# Side-chain replacements in a nanobody against a bacterial four-helix bundle protein

The nanobody covers a surface of helices and a connecting loop on its target, a bacterial four-helix bundle protein. This surface combines aromatic and small side chains with positively charged arginine and lysine. All structures and outcomes described here are computed predictions, and none comes from a binding experiment.

Target sequence: MSNENLKQRTKKFALDVIKLVETLPNDRTSHVLGGQLLRAGTSVGANYRAACRARSAADFISKIGIVEEEADESSYWIELLVDAGKLEADKSGPLLDESGELVAISVGSINTARRNNARKSAKPSANRIPHSALRTPH

Starting nanobody sequence: EVQLQESGGGLVQAGGSLRLSCAASGSVSDIFQMGWYRQAPGKQREVVAVIYSGGGTEYVDSVKGRFTISRDNAKNTVYLQMNSLKPEDTAVYYCNVVRIINGLTEEWGKGTLVTVSS

Predicted complex (target, then binder):
């Protein structure tokens, strides 16, 4: 019933990545690619924790951008391990789904932070700031 | 979910001071940003000051040097010290909290009235 917060969710993702890497074959390709996946997958939560301590909206956006990148990179290494025949496709599905969701959450968080930052920067005028349901254009 | 309770508003003469408080309760560990906004009659709500979880602060230009935002982490309370008050500072002041829960979510207080007489 209680919602899992994103700190705990990203830690669980890191632990699931660790578990997946430990199932890889004992060969050079698996060691190298598994090492890349391990770095990226464990970095997601580490950078999320840094974003939670951001000193400004811009700092938050920058740090969540890193979370997005590491989550997307994790997806890439998992896909590459599957395509290289080092990981069974049916064992990768849950982790690929989760990394994709973390990317989507990261993108959504950046967009929300940009809209809030734009609202704080708007000059007092007759013109209204768009409602939160609309994305701020570049 | 976070509940917000503002206090400290009232009537004060120009040049005077007030201190606003906003106590946050509930799921307070995920707070990214706390702040104060104000809305004068017939105007849109505007930012006054914000304080980030990392300690950074931002102020609207019209209050810089006069207002100070601070936070007591043990009490999950944000304060706005308002010095050298002017009639144009008259507004309802709202506490605002931004939390990190599957993205960012905002919570607002009910507001506290500050009236500055000339």

Residues are numbered sequentially along each chain, not by an antibody scheme. At the start, binder Phe32 in CDR1 and Ile100 and Leu104 in CDR3 gather around target Phe60. CDR2 follows the target from Cys52 to Ala57, and binder Glu106 forms a salt bridge with target Arg119.

## Round 1: Phe32Tyr

Phe32Tyr is predicted to strengthen binding and enters the working design. The CDR1 ring still rests against target Phe60, but the pose shifts. Binder Asp30 gains hydrogen bonds to target Tyr48 and the Leu6 backbone, Ser29 meets target Asn5, and Ile100 leaves target Cys52. The added hydroxyl has no evident partner, so the benefit may come from this repositioning.

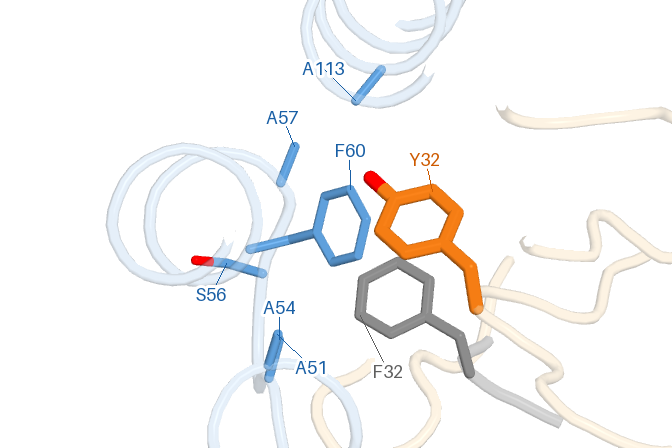
Phe32Tyr, with the old side chain in gray, the new one in orange and target residues including Ala57, Phe60 and Ala113 in blue. Dashes in these pictures mark polar contacts in a single prediction; the text follows the consensus of the predictions, so the two can differ.

## Round 2: Tyr52Phe, Ser53Arg, Gly55Asp

With Tyr52Phe, Ser53Arg and Gly55Asp in CDR2, predicted affinity is far lower. In a shifted pose, binder Phe52 keeps the ring contacts but lacks the hydroxyl that bonded to target Lys120. The new arginine loses serine's hydrogen bond to the target Cys52 backbone and brings a like charge near target Lys7, while the aspartate finds no stable partner. Lost bonds and repulsion may both contribute.

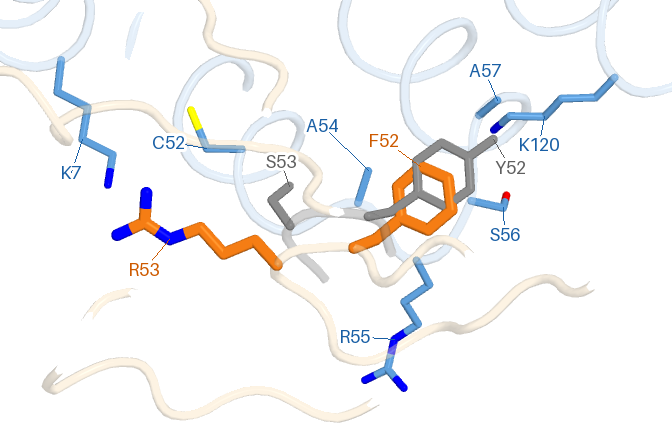
Tyr52Phe and Ser53Arg near target Lys7, Cys52, Arg55 and Lys120.

## Round 3: Tyr32Gly

Tyr32Gly is strongly disfavored by the calculation, and the nanobody can no longer be placed reliably. Glycine removes the ring that lay against target Phe60 and makes CDR1 more flexible, either of which could explain the loss.

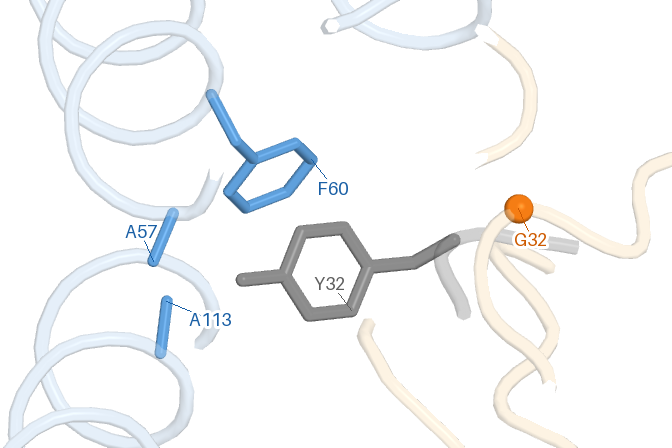
Tyr32Gly with target Ala57, Phe60 and Ala113.

## Round 4: Gly56Phe, Gly103Pro, Leu104Val

Together, Gly56Phe, Gly103Pro and Leu104Val are predicted to weaken binding greatly. In the working design, Gly56 grazes target Arg55, Gly103 grazes target Ile105 and Ser109, and Leu104 lies across target Phe60, Ser109, Thr112 and Ala113. The variant has no dependable pose to compare. Replacing the glycines may distort CDR2 and CDR3, but no single replacement can be blamed.

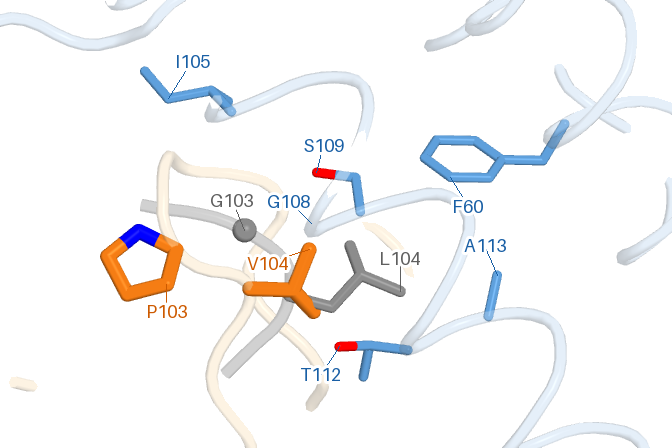
Leu104Val and Gly103Pro laid onto the earlier design's pose, with target Phe60, Ile105, Ser109 and Thr112.

## Round 5: Thr105Arg

Thr105Arg leaves predicted affinity about the same and is not adopted. Neither side chain at this CDR3 position engages the target consistently, which probably explains why a long, charged residue is tolerated. Binder Ser29 loses its contact with target Asn5 at no apparent cost.

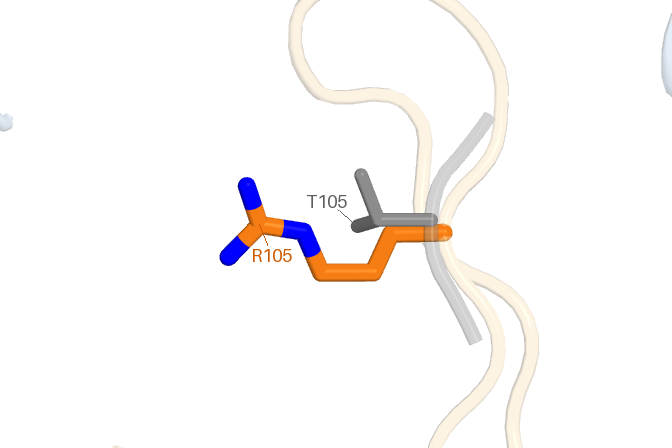
Thr105Arg, with no target residue close enough to be drawn.

## Round 6: Gly54Tyr

Gly54Tyr lowers predicted affinity sharply and leaves the binding mode uncertain. Binder Gly54 shares a main-chain hydrogen bond with target Ala54. Such a close approach probably leaves no room for a ring, or requires a backbone shape that glycine adopts most easily.

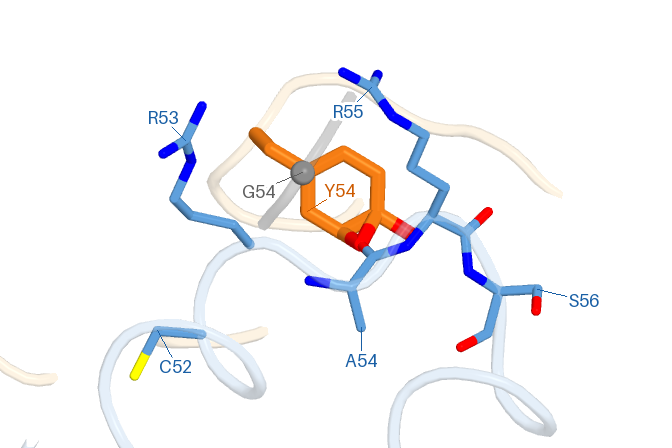
Gly54Tyr beside target residues Cys52 to Ser56.

## Round 7: Tyr52Ile

For Tyr52Ile, the calculation predicts much weaker binding. Tyrosine spans target Arg55, Ser56 and Ala57 and hydrogen-bonds to target Lys120, whereas the shorter, branched isoleucine retains only Ser56. A new bond from binder Gln33 to that lysine evidently does not compensate.

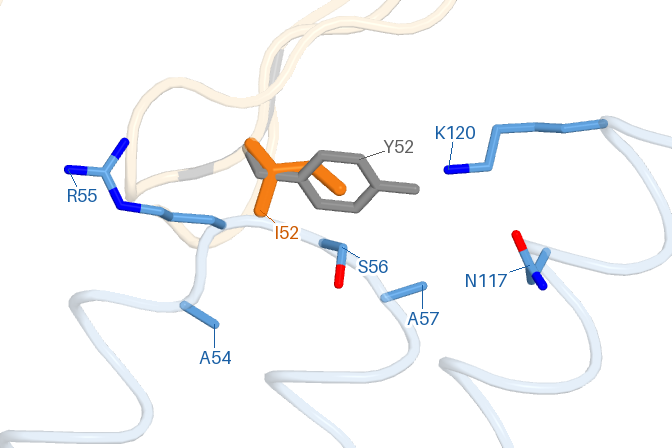
Tyr52Ile with target Arg55, Ser56, Ala57 and Lys120.

## Round 8: Asp30Met, Tyr32Phe, Glu58Gln

The combination of Asp30Met, Tyr32Phe and Glu58Gln is heavily disfavored by the calculation. The pose shifts, and methionine touches target Asn5, Lys7 and Cys52 but loses aspartate's hydrogen bonds to target Leu6 and Tyr48. Binder Phe32 meets target Ala54 and Phe60, while position 58 stays at the margin of target Lys120. The lost bonds and the reversal of round 1 are both plausible causes.

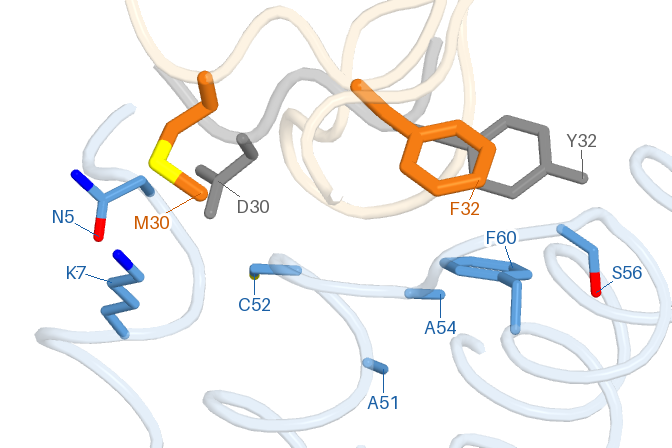
Asp30Met and Tyr32Phe near target Asn5, Lys7, Cys52 and Phe60.

## Round 9: Gln33Ser, Asn102Phe, Leu104Tyr

Gln33Ser, Asn102Phe and Leu104Tyr are jointly predicted to weaken binding. Serine loses glutamine's hydrogen bond to target Asn116. In CDR3, Phe102 reaches target Glu4, Leu6 and Ile105, while Tyr104 bonds to target Asn116 and Arg119 but leaves Phe60. The pose shifts and binder Val47 and Val50 separate from target Lys120, so the new contacts seem to come at the expense of established ones.

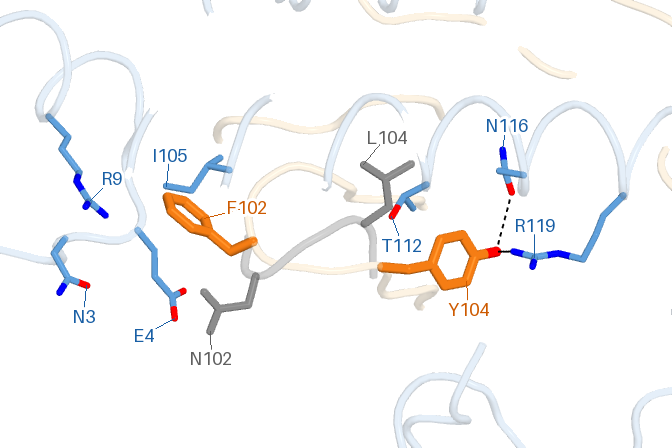
Leu104Tyr and Asn102Phe, with the old binder laid onto the new pose, near target Glu4, Ile105, Asn116 and Arg119.

## Round 10: Gly56Asp

Gly56Asp gives far lower predicted affinity and no trustworthy pose. Although nearby target Arg55 could in principle pair with an aspartate, this part of CDR2 may depend on glycine's small size or flexibility.

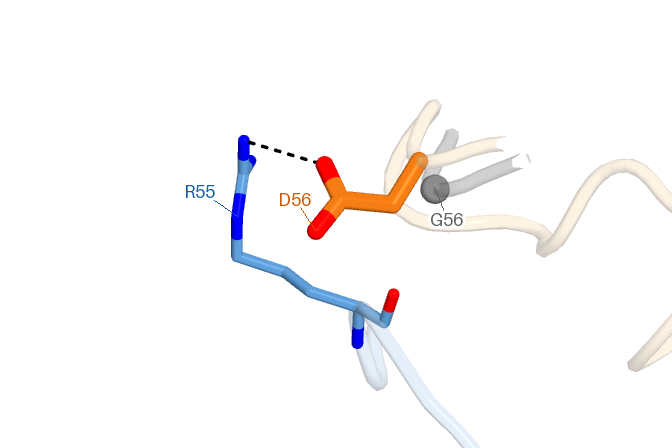
Gly56Asp beside target Arg55.

## Round 11: Leu104Lys

The calculation is indifferent to Leu104Lys, and the working design keeps leucine. Lysine gives up the contacts with target Phe60, Ser109, Thr112 and Ala113, and CDR1 loses contacts with target Asn5 and Leu6. Binder Ile100 picks up target Ser109, but the contacts do not fully explain why the losses cost so little.

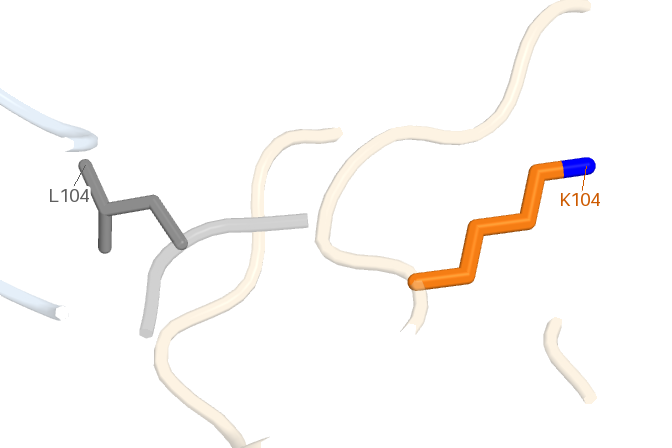
Leu104Lys, with the old binder laid onto the new pose and no target residue close enough to be drawn.

## Round 12: Val50Thr

Val50Thr makes little difference to predicted binding and is not retained. Threonine, similar in shape but more polar, only brushes target Lys120 where valine rested against it. Binder Gln33 gains a hydrogen bond to that lysine, possibly offsetting both this change and Asp30's lost contact with target Asn5.

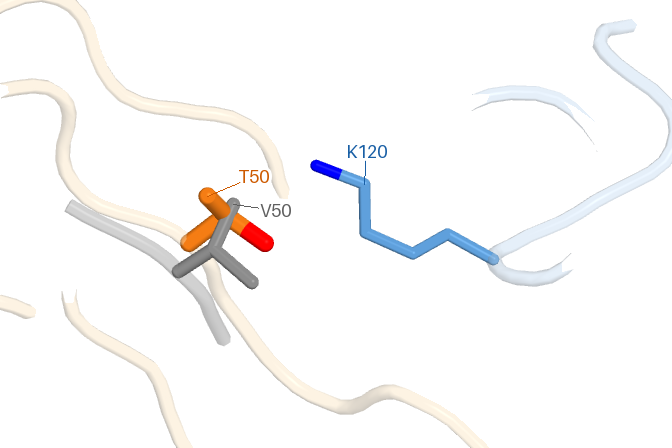
Val50Thr with target Lys120.

## Round 13: Gly56Tyr

Gly56Tyr is disfavored by the calculation. The ring lies against target Arg55, which glycine hardly reached, so the contacts do not explain the decline. As with aspartate, a side chain here may disturb the shape of CDR2.

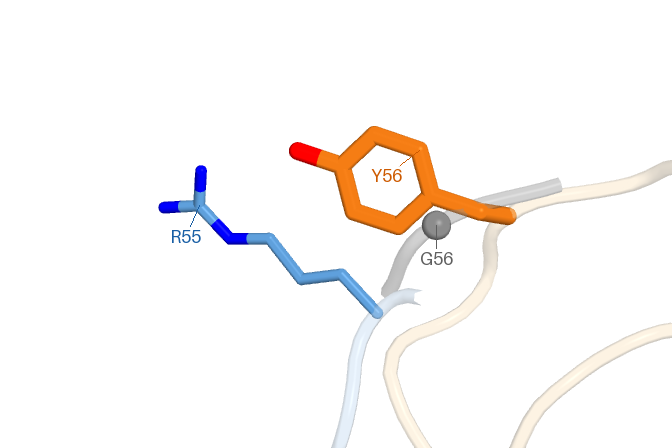
Gly56Tyr beside target Arg55.

## Round 14: Asp30Thr, Tyr32Ile, Glu106Tyr

With Asp30Thr, Tyr32Ile and Glu106Tyr, predicted affinity is lower. In a shifted pose, Thr30 lacks the hydrogen bonds to target Leu6 and Tyr48, while Ile32 contacts target Cys52 and Phe60. Binder Tyr106 trades the salt bridge with target Arg119 for a hydrogen bond to target Asn116, which loses its bond to binder Gln33. Removing either acidic side chain could contribute, as could losing the ring at position 32.

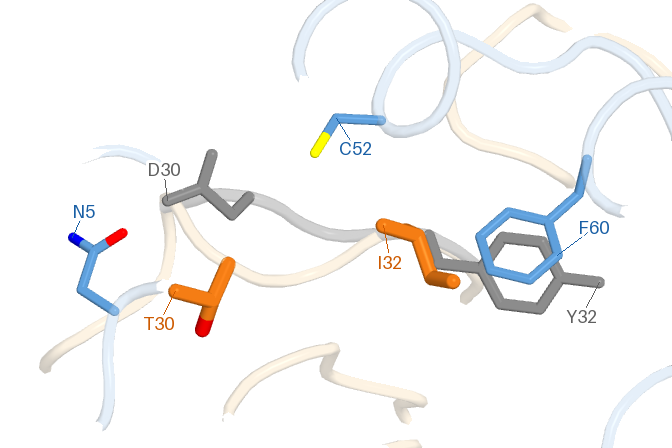
Asp30Thr and Tyr32Ile, with the old binder laid onto the new pose, near target Asn5, Cys52 and Phe60.

## Round 15: Ser53Gly, Ile101Val, Thr105Arg

Ser53Gly, Ile101Val and Thr105Arg are together favored by the calculation, and all join the working design. Glycine gives up serine's hydrogen bond to target Cys52, Val101 makes only glancing contacts, and Arg105 has no steady partner. Binder Asp30 leaves target Asn5 and Leu6 for a salt bridge with Lys7 and contact with Cys52. A smaller residue 53 may permit this rearrangement, but that replacement is not isolated, and Thr105Arg alone was neutral.

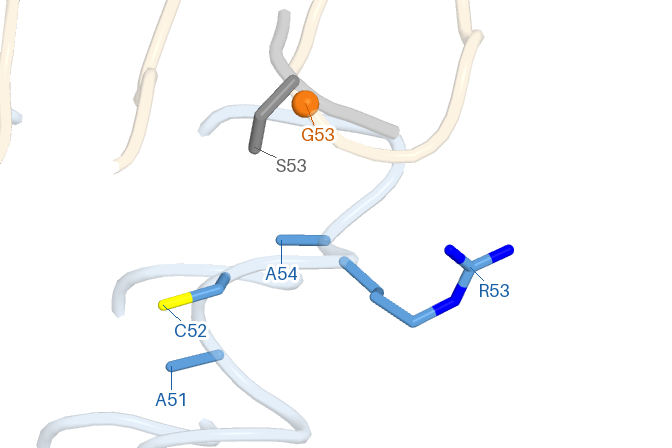
Ser53Gly beside target Ala51, Cys52, Arg53 and Ala54.

## Round 16: Gly53Leu

Gly53Leu is predicted to weaken binding severely, and no reliable complex emerges. Glycine skims target Cys52, Arg53 and Ala54, where leucine probably cannot fit. The poor result of the arginine-containing variant in round 2 is consistent with this reading.

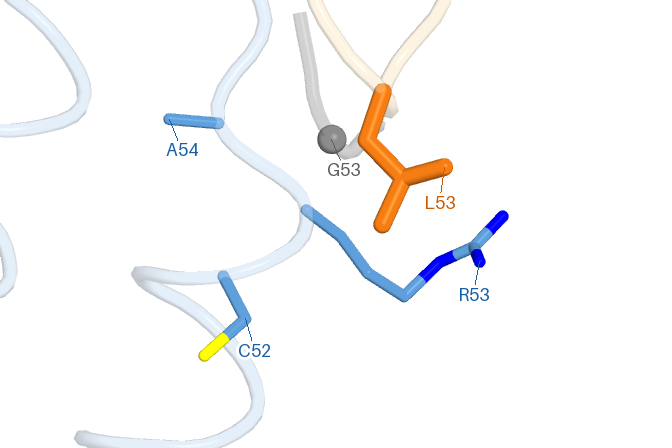
Gly53Leu with target Cys52, Arg53 and Ala54.

## Round 17: Ile31Val

Ile31Val gives higher predicted affinity and is carried forward. Both side chains at this CDR1 position only graze target Cys52. Elsewhere, framework Tyr37 settles against target Arg119 and binder Asn102 against target Ile105, which suggests an indirect effect on how the nanobody sits.

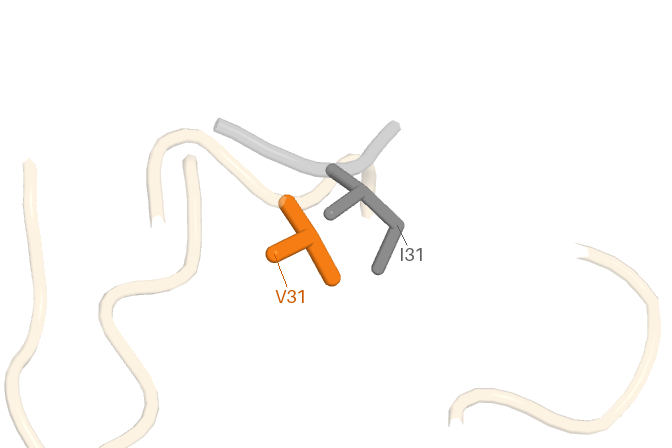
Ile31Val, with no target residue close enough to be drawn.

## The final design

The best design carries Ile31Val, Phe32Tyr, Ser53Gly, Ile101Val and Thr105Arg. The calculation favors it strongly over the starting nanobody and models its interface with confidence.

Final nanobody sequence: EVQLQESGGGLVQAGGSLRLSCAASGSVSDVYQMGWYRQAPGKQREVVAVIYGGGGTEYVDSVKGRFTISRDNAKNTVYLQMNSLKPEDTAVYYCNVVRIVNGLREEWGKGTLVTVSS

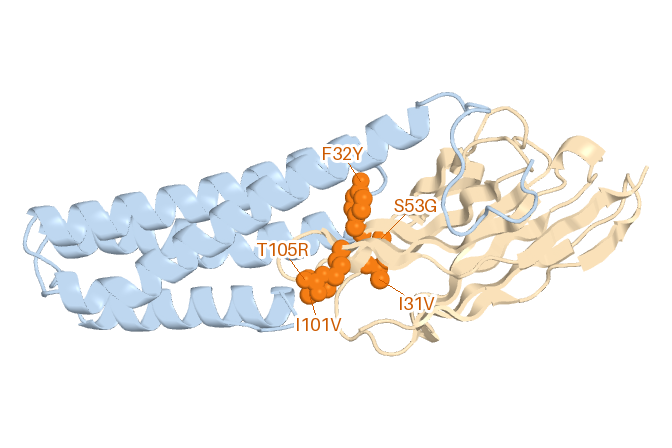
The whole final complex, with the target in pale blue, the binder in pale orange and side chains that differ from the start as orange spheres.

## What this target wants from a binder

In CDR1, the predictions favor tyrosine at position 32 against target Phe60, and valine over isoleucine at 31. Binder Asp30 and Glu106 pair with target Lys7 and Arg119 and appear worth keeping acidic, although neither is replaced alone. Hydrophobic Ile100 and Leu104 also cover target Phe60, but position 104 tolerates lysine, just as 50 tolerates threonine and 105 arginine.

In CDR2, the predictions favor Tyr52, whose ring follows target Arg55 to Ala57 and whose hydroxyl reaches target Lys120, together with glycine at binder positions 53, 54 and 56. They argue against removing the ring at 32 or 52, and against adding bulk at those glycines, even where a larger side chain offers an extra contact.